# Editing a helical minibinder against a Bdellovibrionales polyhydroxyalkanoic acid system protein

The target is a polyhydroxyalkanoic acid system protein from Bdellovibrionales, possibly just one domain of it. Its binding site is made mostly of helices and loops, with exposed hydrophobic side chains beside a lysine-rich stretch.

Target sequence: MPKLNFEMPAHLSADQAFTKIQTFLNSDNNFKKFDPKVSATFDQSNKSCQINGSQFKADLKIKPQDDKCSVAIEVDIPFALSLFKGKIKEEIEKAFKKVLT

Starting binder sequence: DEELSRRELRRMFRREMRELMRFFRRMYRPLEEMVRELERKKEGGEEDEEEEELLRSLIDLIDDILDAYAREDERLEREEEEEEQ

The predicted pose of the binder on its target:
Amino acid sequence: MPKLNFEMPAHLSADQAFTKIQTFLNSDNNFKKFDPKVSATFDQSNKSCQINGSQFKADLKIKPQDDKCSVAIEVDIPFALSLFKGKIKEEIEKAFKKVLT
Amino acid sequence: DEELSRRELRRMFRREMRELMRFFRRMYRPLEEMVRELERKKEGGEEDEEEEELLRSLIDLIDDILDAYAREDERLEREEEEEEQ
């Protein structure tokens, strides 16, 4: 399964970023409308999250960097979407940029 | 041997494309509904331009994927027909 991986810096502490990501992923208005089978498992100790959807799997890890952090994102996508990896990455970055501001 | 493997891979790829097309087509209605709801808020004097642009960008991506898959599926079907002759 092809992998999409990238890292996004955030001007937030690791705890603040984790809380914002958790709130975003648990919101009723976001992903369940598009994929009712989506689920997320959060690990506060490791500041990580595993997301499983009907067509994808994602893993997030928040890495502290001094008083800020970086969010590492890895997504497993269907091989038929390989040609769109760049565009898919852009949309994920846009969504998380909004969350992490 | 190699020819049969290529035919199997092509069929598997087409099957996956069709499953993804169904998935993305189902996403249109919730996305269009969300955009219409944001347009109603705009008429009421409330604005969320960043969310609207994000949703429209996502719809555009889905359109591009569906268009590309339709063209690719036609090409692969033509290729299979030529190989059966």
């Amino acid at each position: 399964m092809p992998k999409l991986n990238f890292e996004m810096p955030a001007h937030l502490s690791a705890d603040q970023a984790f809380t914002k990501i958790q709130t975003f992923l648990n919101s009723d208005n976001n992903f369940k409308k598009f994929d009712p089978k989506v689920s997320a498992t959060f690990d506060q100790s490791n500041k990580s999250c595993q997301i499983n959807g009907s067509q994808f799997k994602a893993d997030l890890k928040i890495k502290p960097q001094d008083d800020k952090c970086s969010v590492a994102i890895e997504v497993d996508i269907p091989f038929a979407l390989s040609l769109f990896k760049g565009k898919i990455k852009e949309e994920i970055e846009k969504a998380f940029k909004k969350v992490l501001t | 041997d190699e020819e049969l493997s290529r035919r199997e891979l092509r069929r598997m790829f087409r099957r996956e494309m069709r499953e993804l097309m169904r998935f993305f087509r189902r996403m249109y209605r919730p996305l269009e509904e969300m955009v219409r709801e944001l347009e109603r808020k705009k008429e009421g004097g409330e604005e969320d331009e960043e969310e609207e642009e994000l949703l429209r960008s996502l719809i555009d991506l889905i359109d591009d994927i569906l268009d590309a898959y339709a063209r690719e599926d036609e090409r692969l079907e033509r290729e299979e027909e030529e190989e059966e002759q």

The 85-residue binder starts with two helices against this site. The first covers the target's F34, Q55 and the loop from P78 to L81, while the second runs along the target's helical surface from F84 to K98.

All structures and binding effects here are computed, and would need experiments to confirm them. A script chooses the edits, all of them in the binder, and each variant is compared with the parent, the best design so far.

## L to K at position 54, L to I at 58, L to I at 61, D to S at 64

This variant is predicted to bind far worse, and the model cannot place it reliably. In the parent, L54 lies against the target's K94 and A95, and L61 against K87, I88 and E91, while L58 and D64 only graze the surface. A lysine beside the target's K94 may be repelled, and isoleucine's early branching may fit poorly at 61, but the effects cannot be separated.

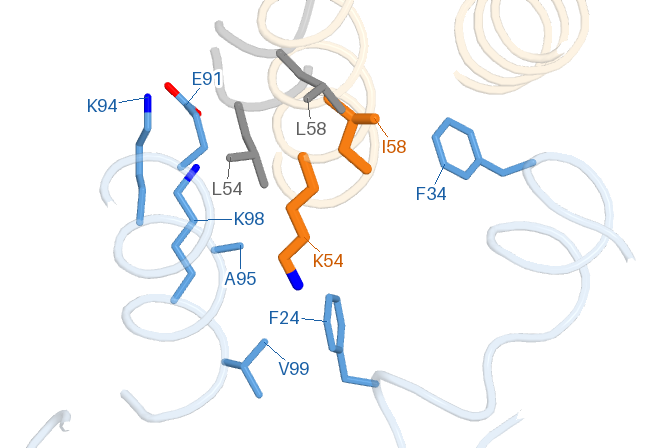
L to K at 54 and L to I at 58 near the target's E91, K94, A95 and K98, with old side chains gray, new ones orange and target residues blue. Only one of the repeated predictions is pictured each time, with dashes for its possible hydrogen bonds; a bond that most other predictions lack is treated as absent in the text.

## F to L at position 13, E to D at 50, E to Q at 51, S to K at 57

The result is expected to be a much weaker binder, with no dependable placement. The parent's F13 rests on the target's F79 and A80, its E50 and E51 brush the target's K98, and its S57 hydrogen-bonds to the target's E91 and K94. Putting a long, positive lysine in that serine's place is one plausible cause.

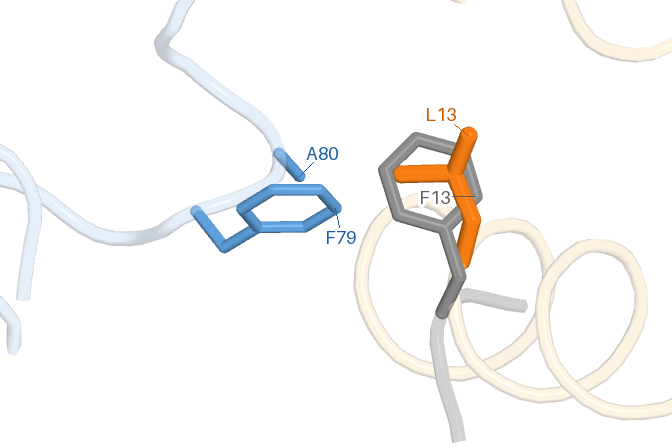
F to L at 13, with the target's F79 and A80.

## E to L at position 16, L to E at 54, L to R at 58, Y to L at 69

In silico, this combination underperforms badly and finds no convincing position. The parent's E16 and Y69 hydrogen-bond to the target's backbone at F79 and A80 respectively, which leucine side chains cannot do. Positions 54 and 58 also become charged, so the cause remains open.

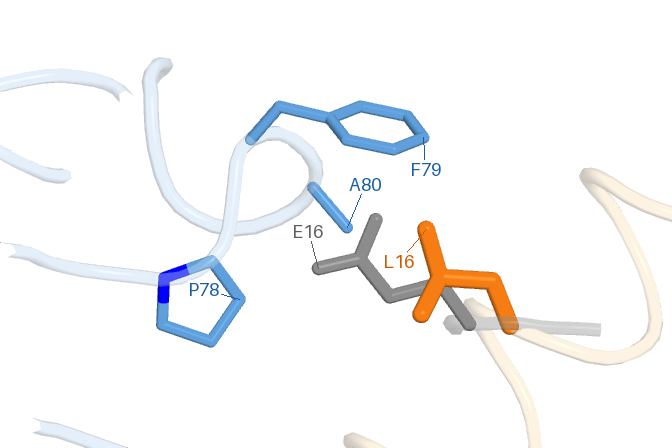
E to L at 16 near the target's P78, F79 and A80, with the variant laid onto the earlier design's pose.

## F to L at position 13, P to R at 30, L to P at 61, D to Q at 64

By the model, this variant is far less likely to bind, and its docking is uncertain. Proline at 61 is the leading suspect: it lacks the backbone NH a helix needs and replaces a leucine that sits on the target's I88. Arginine at 30 also brings a charge to the target's hydrophobic F34.

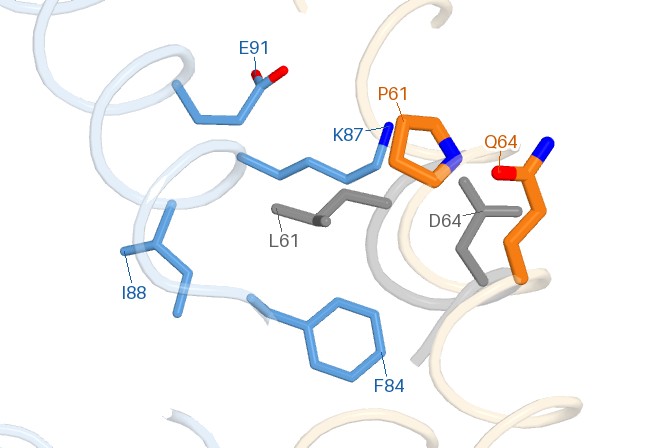
L to P at 61 and D to Q at 64, overlaid on the earlier pose beside the target's F84, K87, I88 and E91.

## R to N at position 26, E to Q at 51

This pair is predicted to bind better, and the variant becomes the parent. Neither arginine nor asparagine at 26 holds a steady target contact, and position 51 skims the target's K98 both before and after. These contacts do not explain the gain. Q51 also appeared in a poorly faring variant, a reminder that a group's outcome says little about each member.

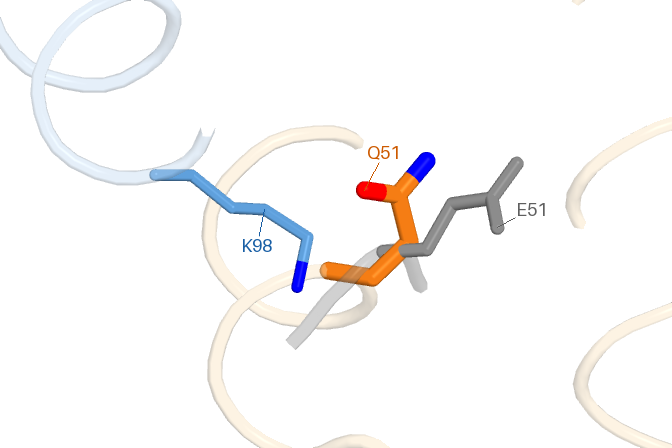
E to Q at 51, with the target's K98.

## L to I at position 20, P to Q at 30, S to P at 57, L to I at 61

These edits are expected to reduce affinity sharply, and no reliable complex emerges. The parent's L20 nestles among the target's Q55, P78 and L81, where even an isomer might fit poorly. Proline at 57 removes a hydrogen bond to the target's E91 and may distort the second helix. The packing at binder positions 30 and 61 is altered as well.

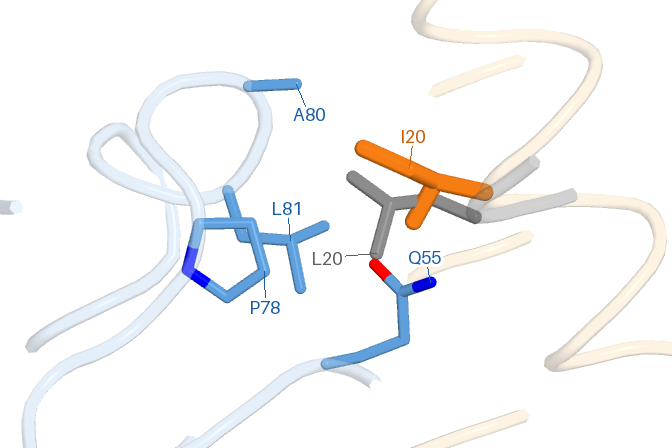
L to I at 20, among the target's Q55, P78, A80 and L81.

## F to H at position 13, M to F at 27

The variant is predicted to bind worse. Where the binder's F13 covered the target's F79 and A80, H13 only brushes A80. Position 27 stays on the target's F34, but the binder's Y69 loses contact with the target's F84. Histidine may be too polar for the loop's hydrophobic face, though the edit at 27 could contribute.

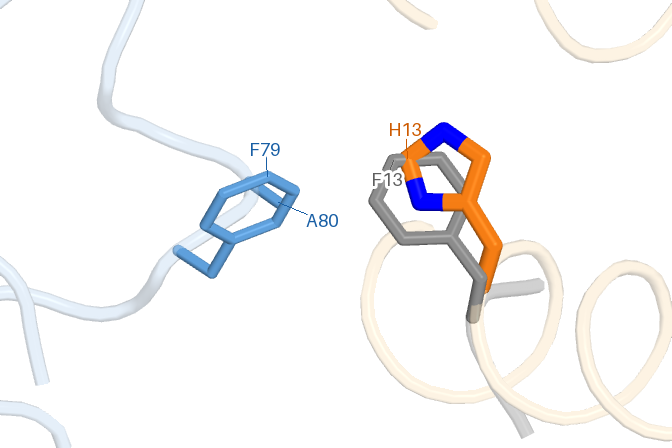
F to H at 13, beside the target's F79 and A80.

## F to I at position 13, F to V at 23, E to P at 33, I to L at 65

A far weaker binder is expected here, with no settled binding mode. Valine has much less reach than the parent's F23, which spans the target's D35 and Q55, and proline at 33 may disturb the first helix. The swaps at 13 and 65 also reshape side chains that meet the target's F79 and F84, respectively.

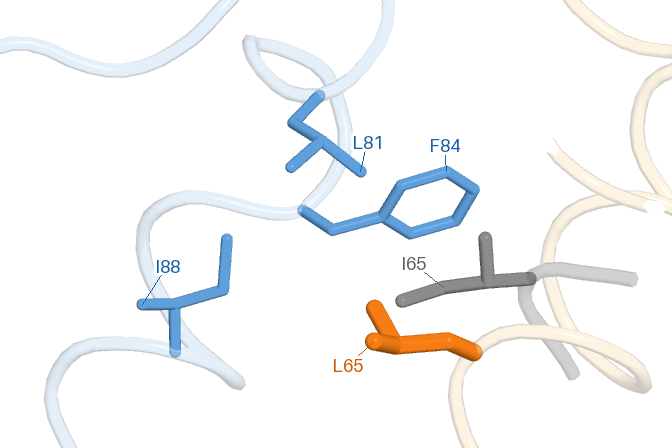
I to L at 65, near the target's L81, F84 and I88.

## E to I at position 16, L to I at 31, D to Q at 48, S to G at 57

This set falls well below the parent in silico and cannot be docked with confidence. It gives up the side chains that link binder D48 to the target's K98 by a salt bridge and binder S57 to the target's E91 by a hydrogen bond. Glycine may also loosen the helix, while the new isoleucines change the shapes facing the target's A80 and F34.

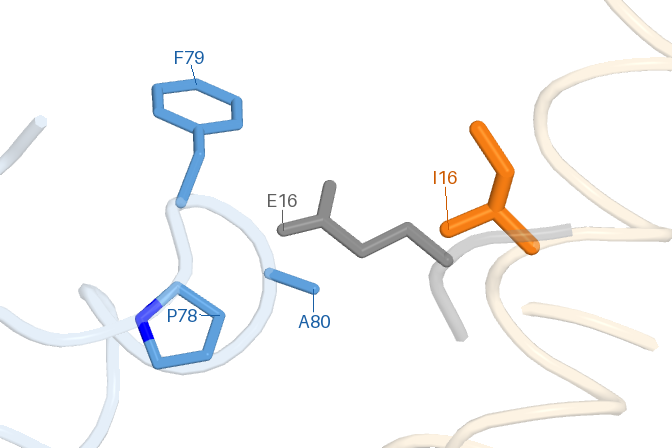
E to I at 16, beside the target's P78, F79 and A80.

## P to V at position 30, L to H at 58

Together these edits are expected to enhance affinity, and both are carried forward. V30 keeps proline's contacts with the target's K33 and F34 and restores a backbone NH to the helix. L58 only grazed the target's E91, whereas H58 lies against it and forms hydrogen bonds, including through the backbone. The binder's N26 now bonds to the backbone of the target's F34.

These gains apparently outweigh contacts lost between binder positions 13, 16 and 69 and the target's F79, A80 and L81.

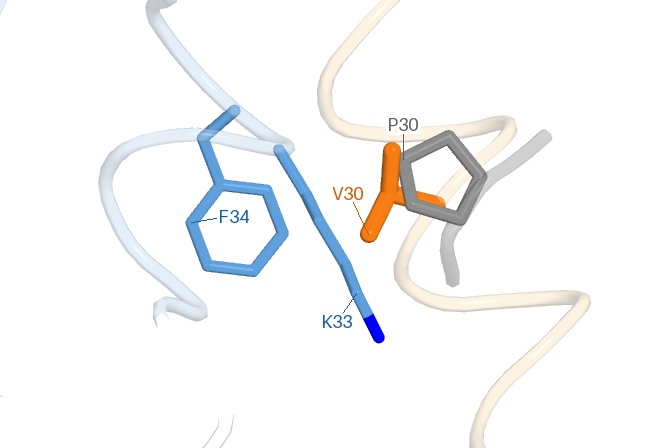
P to V at 30, with the target's K33 and F34.

## E to R at position 3, E to R at 19, Q to D at 51, D to E at 64

The variant outperforms the parent in silico and replaces it. D51 turns a simple contact with the target's K98 into a salt bridge. E64, one carbon longer than the aspartate it replaces, settles against the target's F84 and K87 and pairs with that lysine's charge. Neither new arginine makes a lasting target contact, and the binder's E16 returns to the target's A80. The salt bridges are the likeliest explanation, though neither is tested alone.

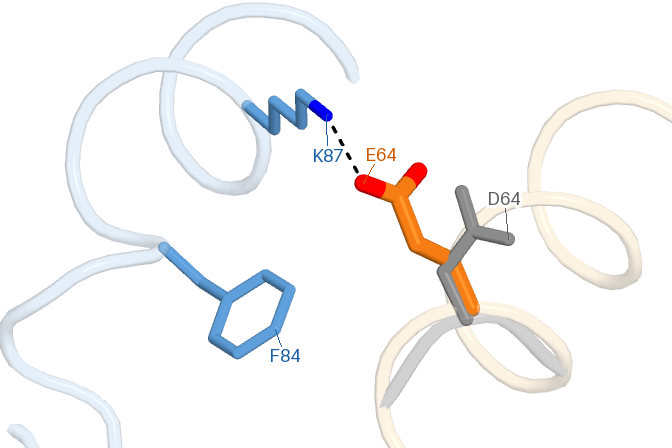
D to E at 64, with the target's F84 and K87.

## M to A at position 12, R to S at 19, D to L at 51, H to M at 58

Predicted binding is about the same, so the parent stays. L51 and M58 still touch the target's K98 and E91, but lose the salt bridge and hydrogen bonds. Meanwhile, S19 hydrogen-bonds to the target's Q55, and the binder's D48 and E50 take over pairing with K98. Position 12 stays out of the interface. The changes may cancel, with nearby acids standing in for one another.

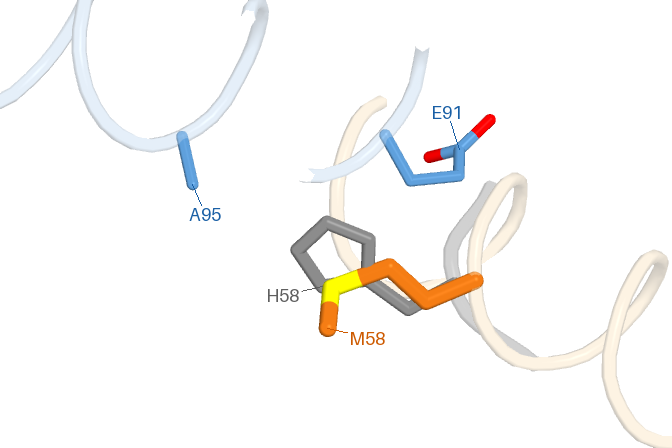
H to M at 58, near the target's E91 and A95.

## L to Y at position 20, V to W at 30, L to I at 31, L to R at 54

The model finds this variant much less likely to bind and gives it no trustworthy placement. Tyrosine may crowd the space between the target's Q55, P78 and L81, and tryptophan may do likewise at its K33 and F34, where binder position 31 also changes shape. Arginine at 54 puts a positive charge beside the target's K94.

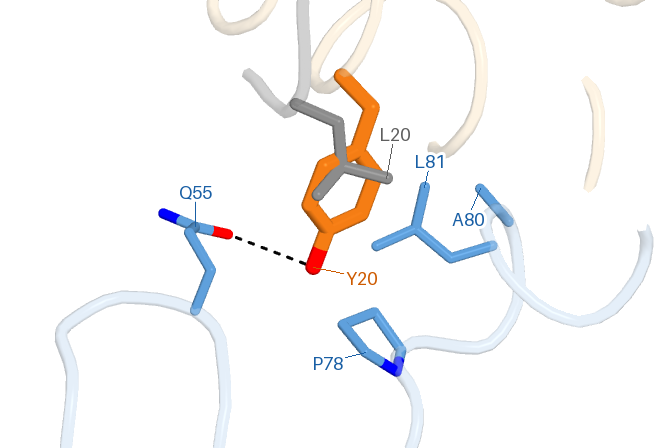
L to Y at 20, among the target's Q55, P78, A80 and L81.

## F to W at position 13, E to Y at 64

With these two edits, the design is predicted to bind far worse. W13 still lies on the target's F79 and A80, and Y64 on its F84 and K87, but the salt bridge to K87 is gone. The binder's L20 trades the target's L81 for A80. Lost charge pairing and shifted packing may both matter, and new contacts from binder R19 and Y69 do not make up the difference.

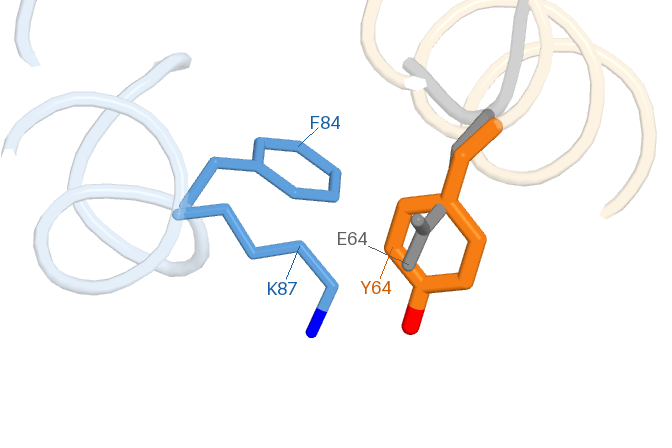
E to Y at 64, with the target's F84 and K87.

## V to T at position 30, D to R at 51

This pair is expected to cut affinity steeply, leaving the complex poorly defined. Threonine is about valine's size but presents a hydroxyl near the target's F34. Arginine reverses the charge facing the target's K98. Since neutral residues at 51 have been tolerated, repulsion is a better guess than loss of the salt bridge alone.

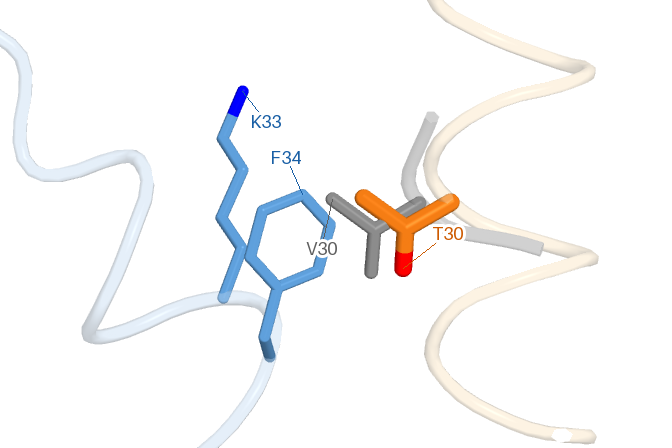
V to T at 30, beside the target's K33 and F34.

## V to W at position 30, E to Y at 64

The variant underperforms by a wide margin in silico, without a credible docked position. Tyrosine again removes the charge partner of the target's K87, and tryptophan again adds bulk where V30 met the target's K33 and F34. Each edit has now appeared in two much poorer variants, which is suggestive without isolating either.

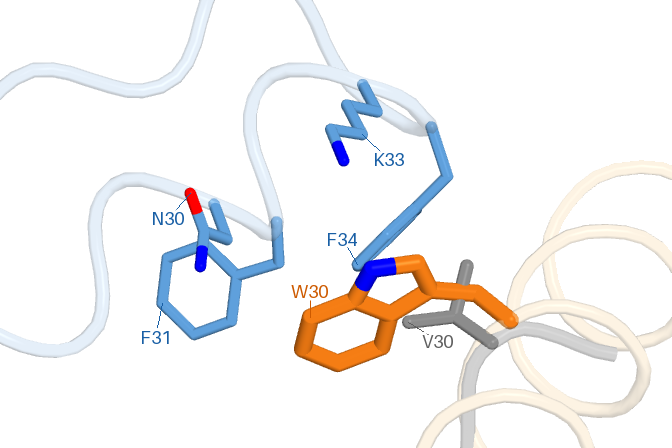
V to W at 30, near the target's N30, F31, K33 and F34.

## E to F at position 16, F to L at 24, D to Y at 51, E to W at 64

This design is expected to be a far weaker binder, and its placement is unresolved. Aromatic rings replace the acids that bond to the target's F79 backbone, K98 and K87. The binder's F24, which rests on the target's L81, also shrinks. Extra hydrophobic bulk seems a poor substitute for these polar links.

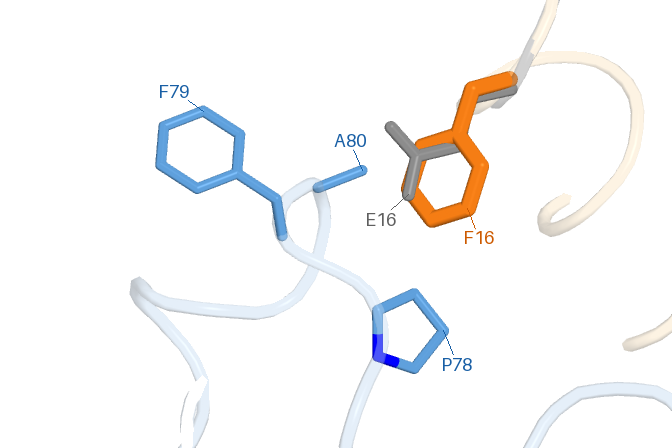
E to F at 16, superimposed on the earlier pose with the target's P78, F79 and A80.

## E to M at position 16, E to S at 50

Binding is predicted to be much worse, and the model settles on no arrangement. The parent's E50 has only a glancing contact with the target's K98, while its E16 hydrogen-bonds to the target's F79 backbone and touches A80. Methionine has similar reach but no carboxylate. That makes position 16 the likelier cause, consistent with the variants carrying leucine, isoleucine or phenylalanine there.

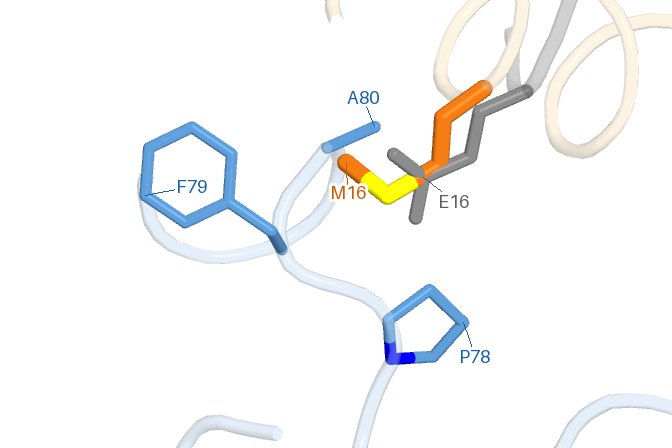
E to M at 16, laid onto the earlier pose beside the target's P78, F79 and A80.

## D to S at position 1, F to L at 13, R to P at 22, Y to L at 69

The variant is predicted to bind better and becomes the parent. L13 keeps phenylalanine's contacts with the target's F79 and A80. L69 just reaches A80, where Y69 no longer had a steady contact. The binder's E16 adds packing against the target's P78 and F79 and a hydrogen bond to the A80 backbone, although binder I65 leaves the target's L81.

Smaller side chains may let the loop sit closer to E16. Positions 1 and 22 make no steady target contact, and why the helix tolerates P22 is unclear. L13 and L69 both appeared in much poorer variants, so their companions or the parent probably mattered there.

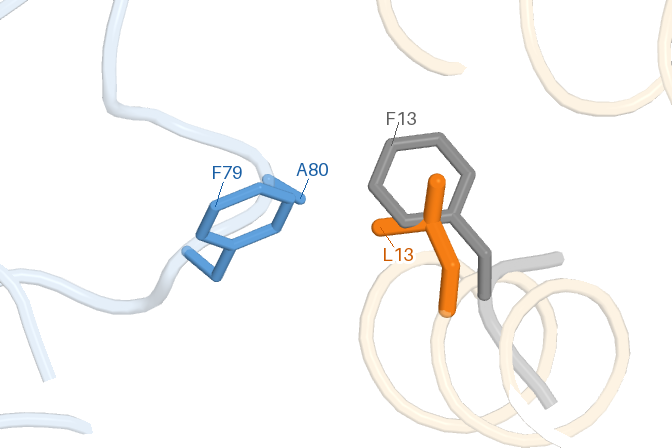
F to L at 13, beside the target's F79 and A80.

## What the target wants from a binder

This last variant is the best overall. It is predicted to bind far better than the starting design, with a confidently modelled interface.

Final binder sequence: SERLSRRELRRMLRREMRRLMPFFRNMYRVLEEMVRELERKKEGGEEDEEDEELLRSHIDLIDEILDALAREDERLEREEEEEEQ

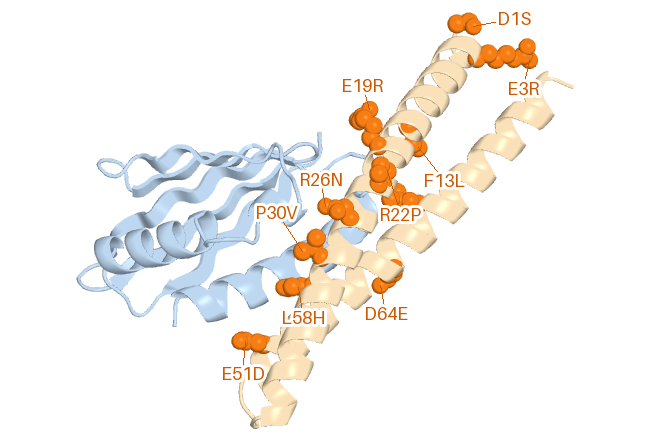
The final complex, with the target pale blue, the binder pale orange and side chains that differ from the start as orange spheres.

On the binder's first helix, the predictions favor hydrophobic side chains around a polar anchor. L13, L20 and F24 cover the target's loop from P78 to L81, and E16 hydrogen-bonds to its backbone. F23 meets the target's D35, Q55 and F56. M27, a compact V30 and L31 gather around the target's F34, with N26 bonding to the neighboring backbone.

On the second helix, they favor nonpolar L61, I65 and A68 against the target's F84, and L54 along the target's K94. A small hydrogen-bonding S57 and H58 engage the target's E91, though methionine at 58 appears tolerable. The target's lysines are best matched by acids, with E64 at K87 and D51 or a nearby acid at K98.

Most edits came in groups, so the warnings are inferences. The predictions argue against hydrophobic replacements at binder position 16, large rings at 30 or 64, positive charges at 51, 54 or 57, and proline at 57 or 61.